# Editing an antibody against a Bacillota metallo-beta-lactamase domain protein

The target is a metallo-beta-lactamase domain-containing protein from Bacillota.

Target sequence (residues carry no prefix): MEIIKRPLGLYKANCYVLKEDNQSLIIDPGFHSKHIIEMVGDSTPLAVLLTHGHCDHVSALDEICEYYNIPAYLHEGDHELLQLIRRRPSVYKKKMFTQCIPLQEGILIIDPFHIRVYHTPGHSAGSVCFEIEGHLFTGDTIFKQNVGNSDNYNGDAEDLHKSLCKILELDDALLVEPGHKDSTILGDEKNFIKNLHI

Starting antibody Fv (heavy chain H: and light chain L:, each numbered sequentially): VH: QVQLQQSGAELVKPGASVKLSCTPSGFSLNKYNIQWVKQRPEQGLEWIGRIIPRYDLIKYDPKFQGKATITADTSSNTAYLQLSSLTSEDTAVYYCASSPLSEDFPWAMEYWGQGTTVTVSS VL: DIEMTQSPSSLGVSVGEKVTMSCKSSQNLYFQYRNKNQLAWYQQKPGQSPKLLIYWASTRYSGVPDRFTGTGSGTDFTLTISSVKAEDLAVYYCQQSLTPLLTFGAGTKLELK

Predicted starting complex, target first:
Amino acid sequence: MEIIKRPLGLYKANCYVLKEDNQSLIIDPGFHSKHIIEMVGDSTPLAVLLTHGHCDHVSALDEICEYYNIPAYLHEGDHELLQLIRRRPSVYKKKMFTQCIPLQEGILIIDPFHIRVYHTPGHSAGSVCFEIEGHLFTGDTIFKQNVGNSDNYNGDAEDLHKSLCKILELDDALLVEPGHKDSTILGDEKNFIKNLHI
Amino acid sequence: QVQLQQSGAELVKPGASVKLSCTPSGFSLNKYNIQWVKQRPEQGLEWIGRIIPRYDLIKYDPKFQGKATITADTSSNTAYLQLSSLTSEDTAVYYCASSPLSEDFPWAMEYWGQGTTVTVSS
Amino acid sequence: DIEMTQSPSSLGVSVGEKVTMSCKSSQNLYFQYRNKNQLAWYQQKPGQSPKLLIYWASTRYSGVPDRFTGTGSGTDFTLTISSVKAEDLAVYYCQQSLTPLLTFGAGTKLELK
Repeated sequence: MEIIKRPLGLYKANCYVLKEDNQSLIIDPGFHSKHIIEMVGDSTPLAVLLTHGHCDHVSALDEICEYYNIPAYLHEGDHELLQLIRRRPSVYKKKMFTQCIPLQEGILIIDPFHIRVYHTPGHSAGSVCFEIEGHLFTGDTIFKQNVGNSDNYNGDAEDLHKSLCKILELDDALLVEPGHKDSTILGDEKNFIKNLHI
Repeated sequence: QVQLQQSGAELVKPGASVKLSCTPSGFSLNKYNIQWVKQRPEQGLEWIGRIIPRYDLIKYDPKFQGKATITADTSSNTAYLQLSSLTSEDTAVYYCASSPLSEDFPWAMEYWGQGTTVTVSS
Repeated sequence: DIEMTQSPSSLGVSVGEKVTMSCKSSQNLYFQYRNKNQLAWYQQKPGQSPKLLIYWASTRYSGVPDRFTGTGSGTDFTLTISSVKAEDLAVYYCQQSLTPLLTFGAGTKLELK
């Protein structure tokens, strides 16, 4: 599986395009739909996967879904965040928002991709992590030597704590692909996470 | 009622360029896509490409890459098809077609203009 | 690129006859997200612009008579006219919308015998 990563927009949110057998998945289309289209290239995108519903991870969602005529997946805990974006005057004029398929914790199969979805609320109510072929796409729940802020709208510090405990039980060998900044190895982050006061 | 008004017939010489227009009435380009379709005399429909004017996103059929240029001007509420380096193969009727930016009609062509005849003759 | 193959290229009919025409795609047009096949049918009468008849393979567009029925799934699709009227004499095109690169079939011409 090939992974293309590009930090996009003012907040440098990581957009990922995963490619296998000339088919692709798009994770967190934050900004600059034309750059995302370049990342997709000649591959056939099957879906958009959203780690959570904050604007820096979703602002090119409608463009990408309309351009490719593909669905998007988002945990229902964050569907309200997309509605808030649509109510802004500038977003209202572009608004024929993609209706996202509700993500559920467990296995999601979009052949050839086999995805394990973990519900990891805390940064937002609908935050999830995706495990695909030894990579863990953590959105804004875990970063290299940091964790997500739980003080935002629909965030919760107790939920974040429980979610981090769940992640600590995962395979040390998983490659963490965060919503911002550099990749890391989950095993390298576990001591940092264990020592947090949250 | 939604209508697509296209510019009038064009008689042009080989090697020239032509710019065709498509102006919707009853809706804003920011809420619709515009697609262009070619039909040669006594022949079938060929999809040229599509623009999503709200996002300035364009897709062309590879056969028309370099031949066709699709643009839109949201201030005049008009979409354009420019054809360059015209040959006799470009003699055709050119249609614009549209559908709302809606999950109900993904890329089906709900509304059609009347067509613009382009004749390339020496 | 998804190729669309229509057959027959032309079909002679009498008013009142039932007719069927075929559209085959080089790829499966089933879109799991919508649980629909991404195929449309258009009618083009002589001297007129095309008109949308059917979308999602089997859903009639508003105002289309009940005598027009789309069926099929995957790669094989059929348009049926249960009792042809003189006003149905036209060329019929199928079109796939599964990918951003849209393609039409070559058309089936319906002619009076």

Every structure and binding outcome here is an in silico prediction, not a measurement.

## CDR-H2 and the surface around Y67

The first design combines H:I52T and H:K59D, which render the binder less sticky toward the target in the prediction. In the parent sequence, the best design so far, both residues rest against the target's Y67. Threonine offers that ring less nonpolar surface than isoleucine, and aspartate replaces lysine's long, positive arm with a short, negative one. The variant has no reliable pose, so poorer packing is only an inference, and either edit could be responsible. Neither is kept.

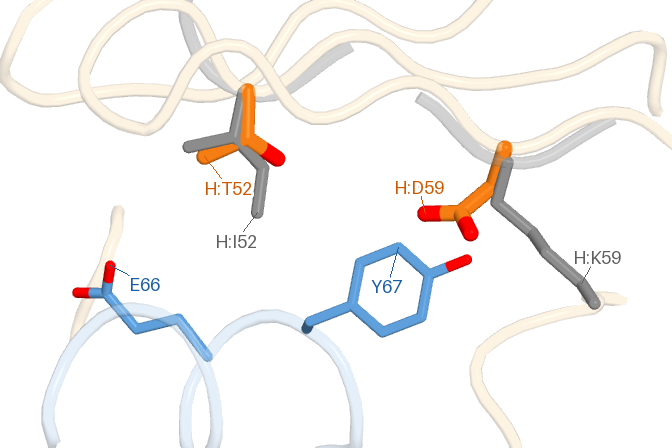
H:I52T and H:K59D near the target's E66 and Y67, with the variant laid onto the earlier pose, old side chains gray, new ones orange and target residues blue. These views use one predicted model apiece and draw its polar contacts as dashes; only those that persist from model to model count as bonds in the text.

Next come H:R50K and H:I52V, probably a looser binder than the parent sequence by prediction. H:R50 only grazes Y67, while H:I52 lies against it. Both edits are conservative, but lysine lacks arginine's flat guanidinium group and valine is a carbon short of isoleucine. Again the binder cannot be placed with confidence. Both designs so far shrink H:I52, which hints that its bulk matters, though neither tests it alone. The parent sequence stands.

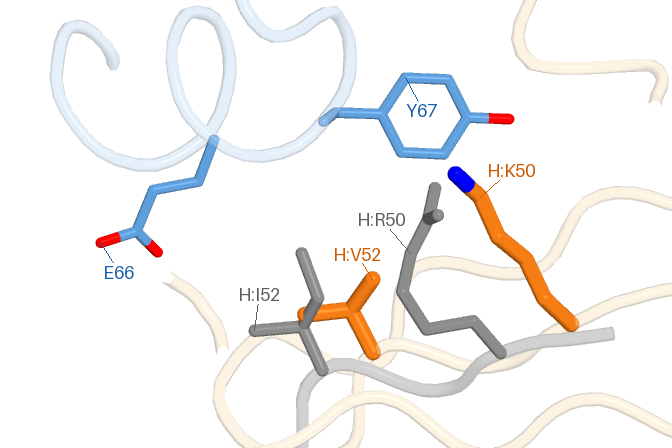
H:R50K and H:I52V beside the target's E66 and Y67.

Swapped into the parent sequence, H:I58F and H:W107F boost predicted binding. Position H:58 stays peripheral, brushing K34 now as well as Y67. In CDR-H3, the tryptophan lay against Y67 and N69, and the smaller phenylalanine keeps only N69. Nearby, H:P106 settles against N69 and L:Y33 against Y73, while H:Y55 loses a hydrogen bond to E66. The smaller ring may let neighbouring loops seat better, although this design cannot separate the edits. Both are carried forward.

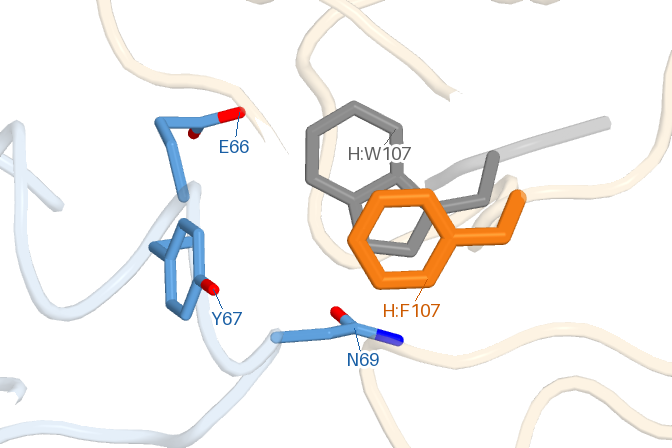
H:W107F with the target's E66, Y67 and N69.

For the variant with H:R54D and H:D56N, predicted affinity is far lower than for the parent sequence. H:D56 holds K34 through a salt bridge and a backbone hydrogen bond, and neutral asparagine cannot form that salt bridge. H:R54 lightly touches K94 and K95, where an acid might seem welcome. With no trustworthy pose to inspect, the missing charge opposite K34 is a plausible but unproven cause. Both edits are dropped.

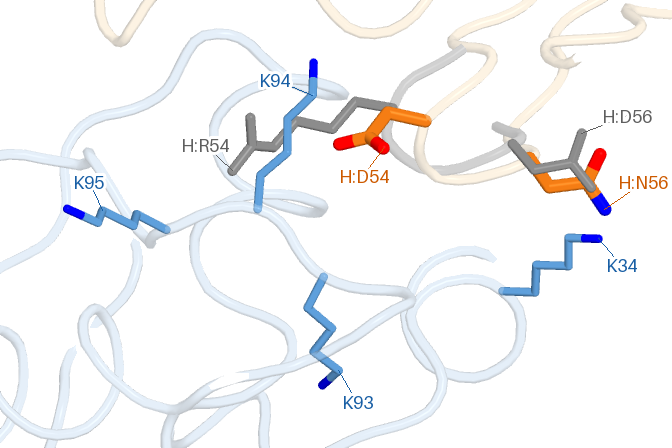
H:R54D and H:D56N with the target's K34, K93, K94 and K95.

On its own, H:L57N is predicted to make the binder much less sticky. The leucine nestles among S33, K34, I37, E63 and Y67. Several of these are charged or polar, but their carbon atoms offer a nonpolar seat. Asparagine is close to leucine in size, yet its amide needs hydrogen-bond partners when buried. No dependable pose emerges, and the likely lesson is that this spot needs hydrophobic packing. The leucine stays.

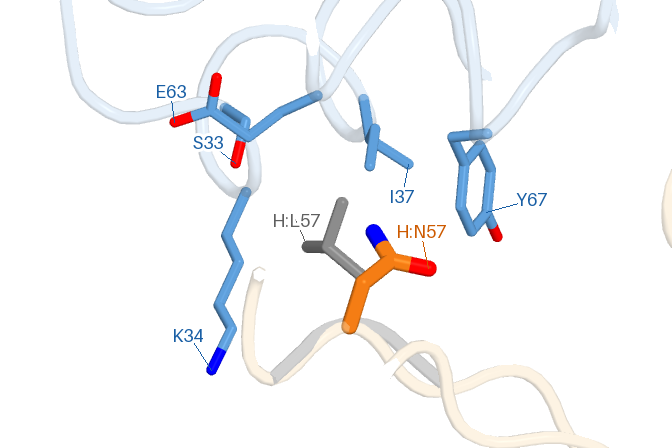
H:L57N laid onto the earlier pose, among the target's S33, K34, I37, E63 and Y67.

## CDR-L1 and CDR-H3 near N69

With L:F31R, modelled binding is probably tighter than in the parent sequence. The phenylalanine in CDR-L1 lay against I70 and P71, and the arginine instead hydrogen-bonds to the backbone of N69. A loop's exposed carbonyls suit a long, flexible donor, which may explain the gain. The surroundings shift too: H:R50 and L:Q32 gain hydrogen bonds to the backbones of Y67 and I109, respectively, while L:Y33 leaves Y73 and L:R34 loses its bond to N69. This design becomes the parent sequence.

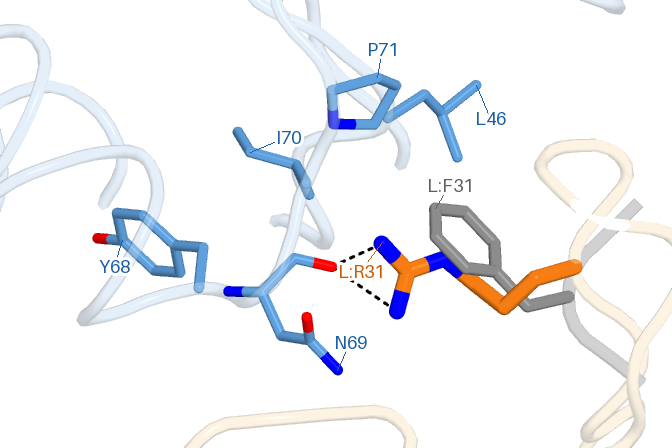
L:F31R with the target's Y68, N69, I70 and P71.

Introducing H:S102G and H:P106K into CDR-H3 improves predicted binding. H:S102 only skimmed N69, whereas the glycine makes a backbone hydrogen bond to E66. Position H:106 touches N69 lightly before and after, and H:R50 loses its bond to Y67. Adding glycine and removing proline both free the backbone, perhaps letting the loop reach E66. The pair is carried forward together.

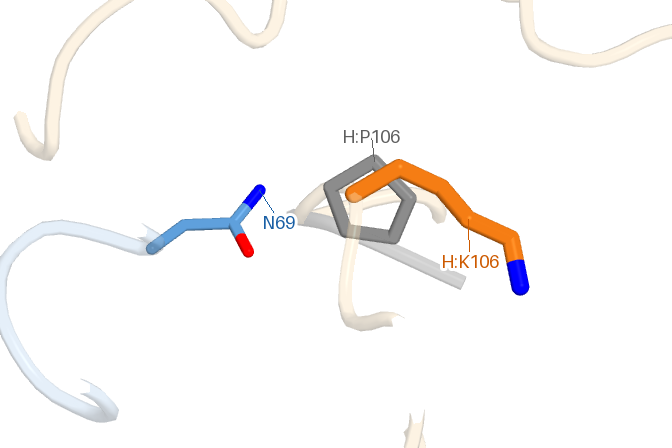
H:P106K beside the target's N69.

## The helical face from D62 to Y68 and its surroundings

The design with H:L57F and L:P100E has far lower predicted affinity than the parent sequence. H:L57 fits among K34, I37, E63 and Y67, and L:P100 in CDR-L3 lies against Y67 and Y68. Phenylalanine is hydrophobic but may be too large for the leucine's seat, while glutamate brings a charge to two aromatic rings. The pose is too uncertain to tell which matters more, and neither edit is kept.

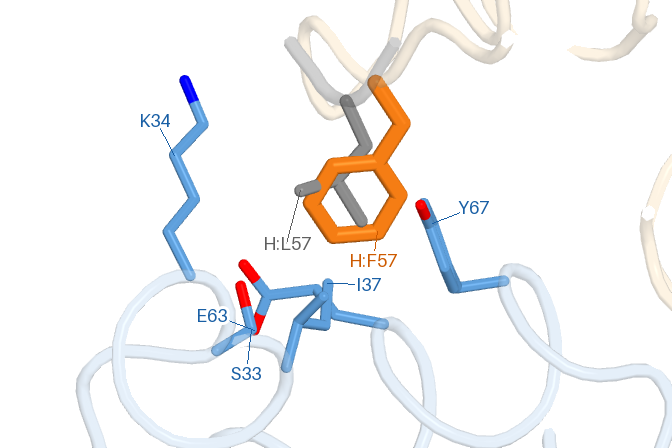
H:L57F among the target's S33, K34, I37, E63 and Y67.

The single edit H:Y55W renders the modelled binder stickier. The tyrosine lay along D62, E63 and E66, and tryptophan keeps all three while reaching F97. Its broader ring probably helps by covering the acids' carbon stems and meeting an aromatic partner. Elsewhere, L:S97 gains a backbone hydrogen bond to N69, and H:L57 slips off E63. The tryptophan joins the parent sequence.

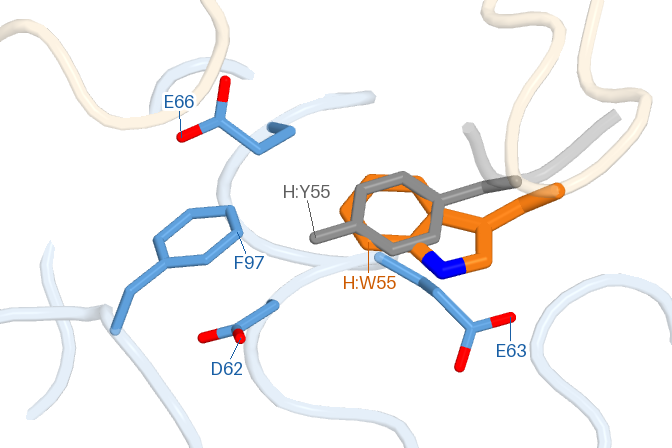
H:Y55W with the target's D62, E63, E66 and F97.

Pairing H:K106R with L:P100S gives a binder that is probably looser, according to the prediction. By now H:K106 lies against E66 and N69 and forms a salt bridge with E66. Arginine preserves all this and adds a hydrogen bond to the backbone of C65, and H:K59 gains contact with Y67. Serine, however, only brushes Y67 and Y68, where the proline sat snugly. That lost packing is the likelier cause, though it is not tested alone. The parent sequence is unchanged.

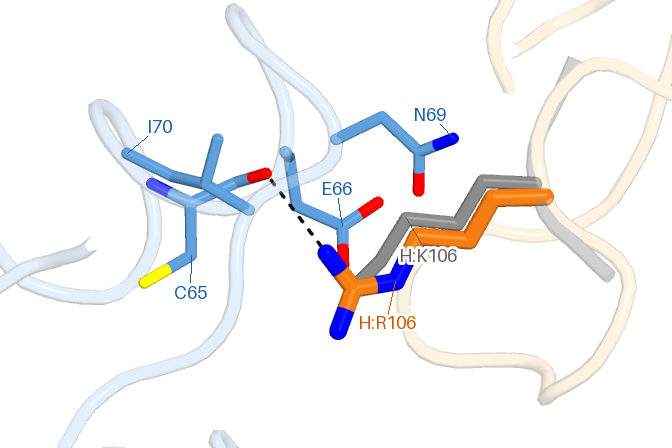
H:K106R with the target's C65, E66, N69 and I70.

Swapping in H:F58I, which restores the starting residue, leaves predicted binding about the same. Either side chain makes only slight contact with Y67, and H:F107 picks up Y68. This suggests that the earlier gain from H:I58F and H:W107F owed more to the latter, although the background has changed since. The phenylalanine remains.

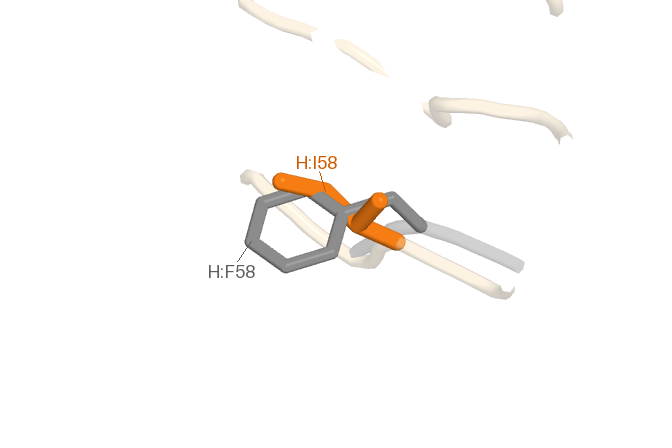
H:F58I, with no target residue close enough to be drawn.

For H:I52F together with L:Q32W, computed affinity is lower than for the parent sequence. H:I52 now rests on E66, and phenylalanine adds Y67. L:Q32 was just within reach of I109, whereas tryptophan lies against I110. H:L57 also regains I37 and E63. These added contacts do not explain the decline, a reminder that more contact need not mean a better fit. Both edits are set aside.

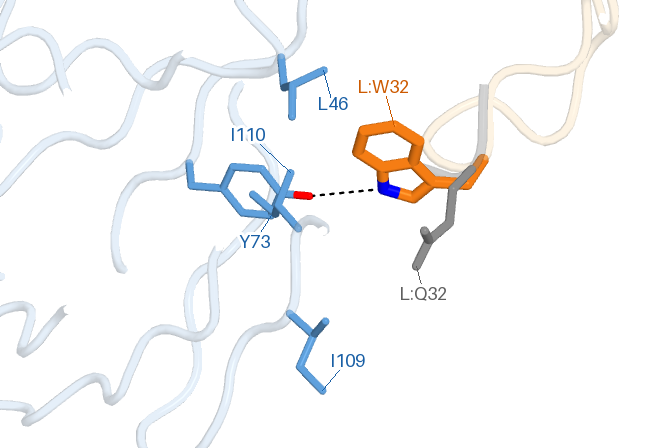
L:Q32W with the target's L46, Y73, I109 and I110.

## The light chain beside N69

Together, L:Q38D and L:S97A make the binder stickier in the prediction. Position L:38 grazes N69 as either residue, and L:97 keeps its hydrogen bond to N69, which uses the backbone and so needs no serine hydroxyl. The one new contact is H:K106 against C65. The contacts say little about why this pair helps, and both edits are carried forward.

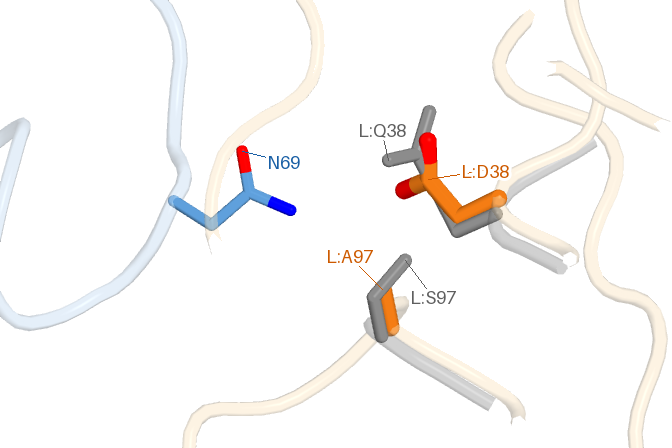
L:S97A and L:Q38D beside the target's N69.

The design with H:F58I and L:L98V is probably indistinguishable from the parent sequence in predicted binding. H:58 now hydrogen-bonds to Y67 through its backbone, which either residue can do. Leucine and valine at L:98 both sit at the fringe of Y68 and N69. H:L57 gains E63 and H:K59 gains Y67, without evident benefit. The parent sequence is retained.

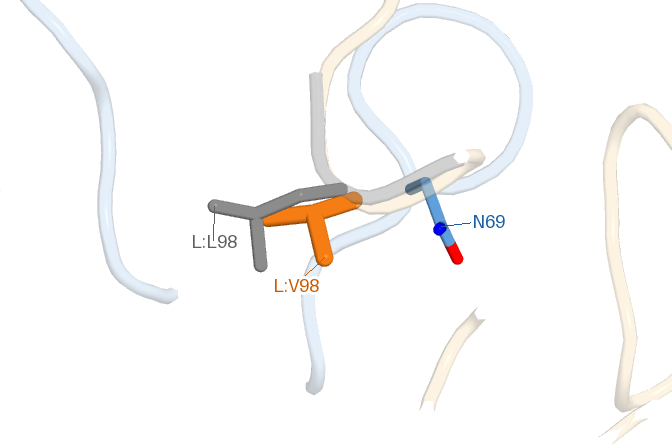
L:L98V beside the target's N69.

## The assembled interface

The best design overall carries H:Y55W, H:I58F, H:S102G, H:P106K, H:W107F, L:F31R, L:Q38D and L:S97A. It is predicted to bind far better than the start, with a confidently modelled interface.

Final sequence: VH: QVQLQQSGAELVKPGASVKLSCTPSGFSLNKYNIQWVKQRPEQGLEWIGRIIPRWDLFKYDPKFQGKATITADTSSNTAYLQLSSLTSEDTAVYYCASSPLGEDFKFAMEYWGQGTTVTVSS VL: DIEMTQSPSSLGVSVGEKVTMSCKSSQNLYRQYRNKNDLAWYQQKPGQSPKLLIYWASTRYSGVPDRFTGTGSGTDFTLTISSVKAEDLAVYYCQQALTPLLTFGAGTKLELK

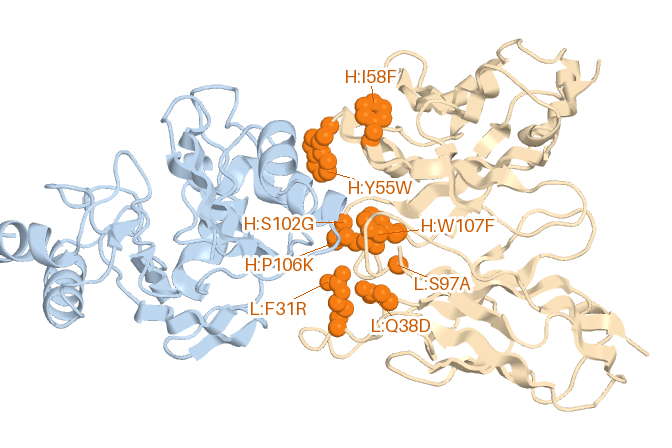
The whole final complex, with the target pale blue, the binder pale orange and side chains that differ from the start as orange spheres.

On the target's helices, the predictions favor a broad aromatic at H:55 spanning D62, E63 and E66 and reaching F97, and leucine at H:57 against K34 and Y67. These preferences have support from single edits. Paired edits suggest keeping an acid at H:56 opposite K34, isoleucine at H:52 and proline at L:100 against Y68. E66 is met by the backbone of glycine at H:102 and a positive charge at H:106.

Around N69, the predictions favor hydrogen bonding, most clearly from arginine at L:31, with L:R34 and the backbone of L:A97 also taking part. H:F107 adds packing there, and L:Y33 covers P71 and I101. Positions H:58 and L:98 tolerate the hydrophobic alternatives tried.

The clearest thing to avoid is a polar residue such as asparagine at H:57. The predictions also disfavor designs that enlarge H:57, neutralize H:56, resize H:52 or make L:100 polar, though each of those edits comes with a partner that may share the blame.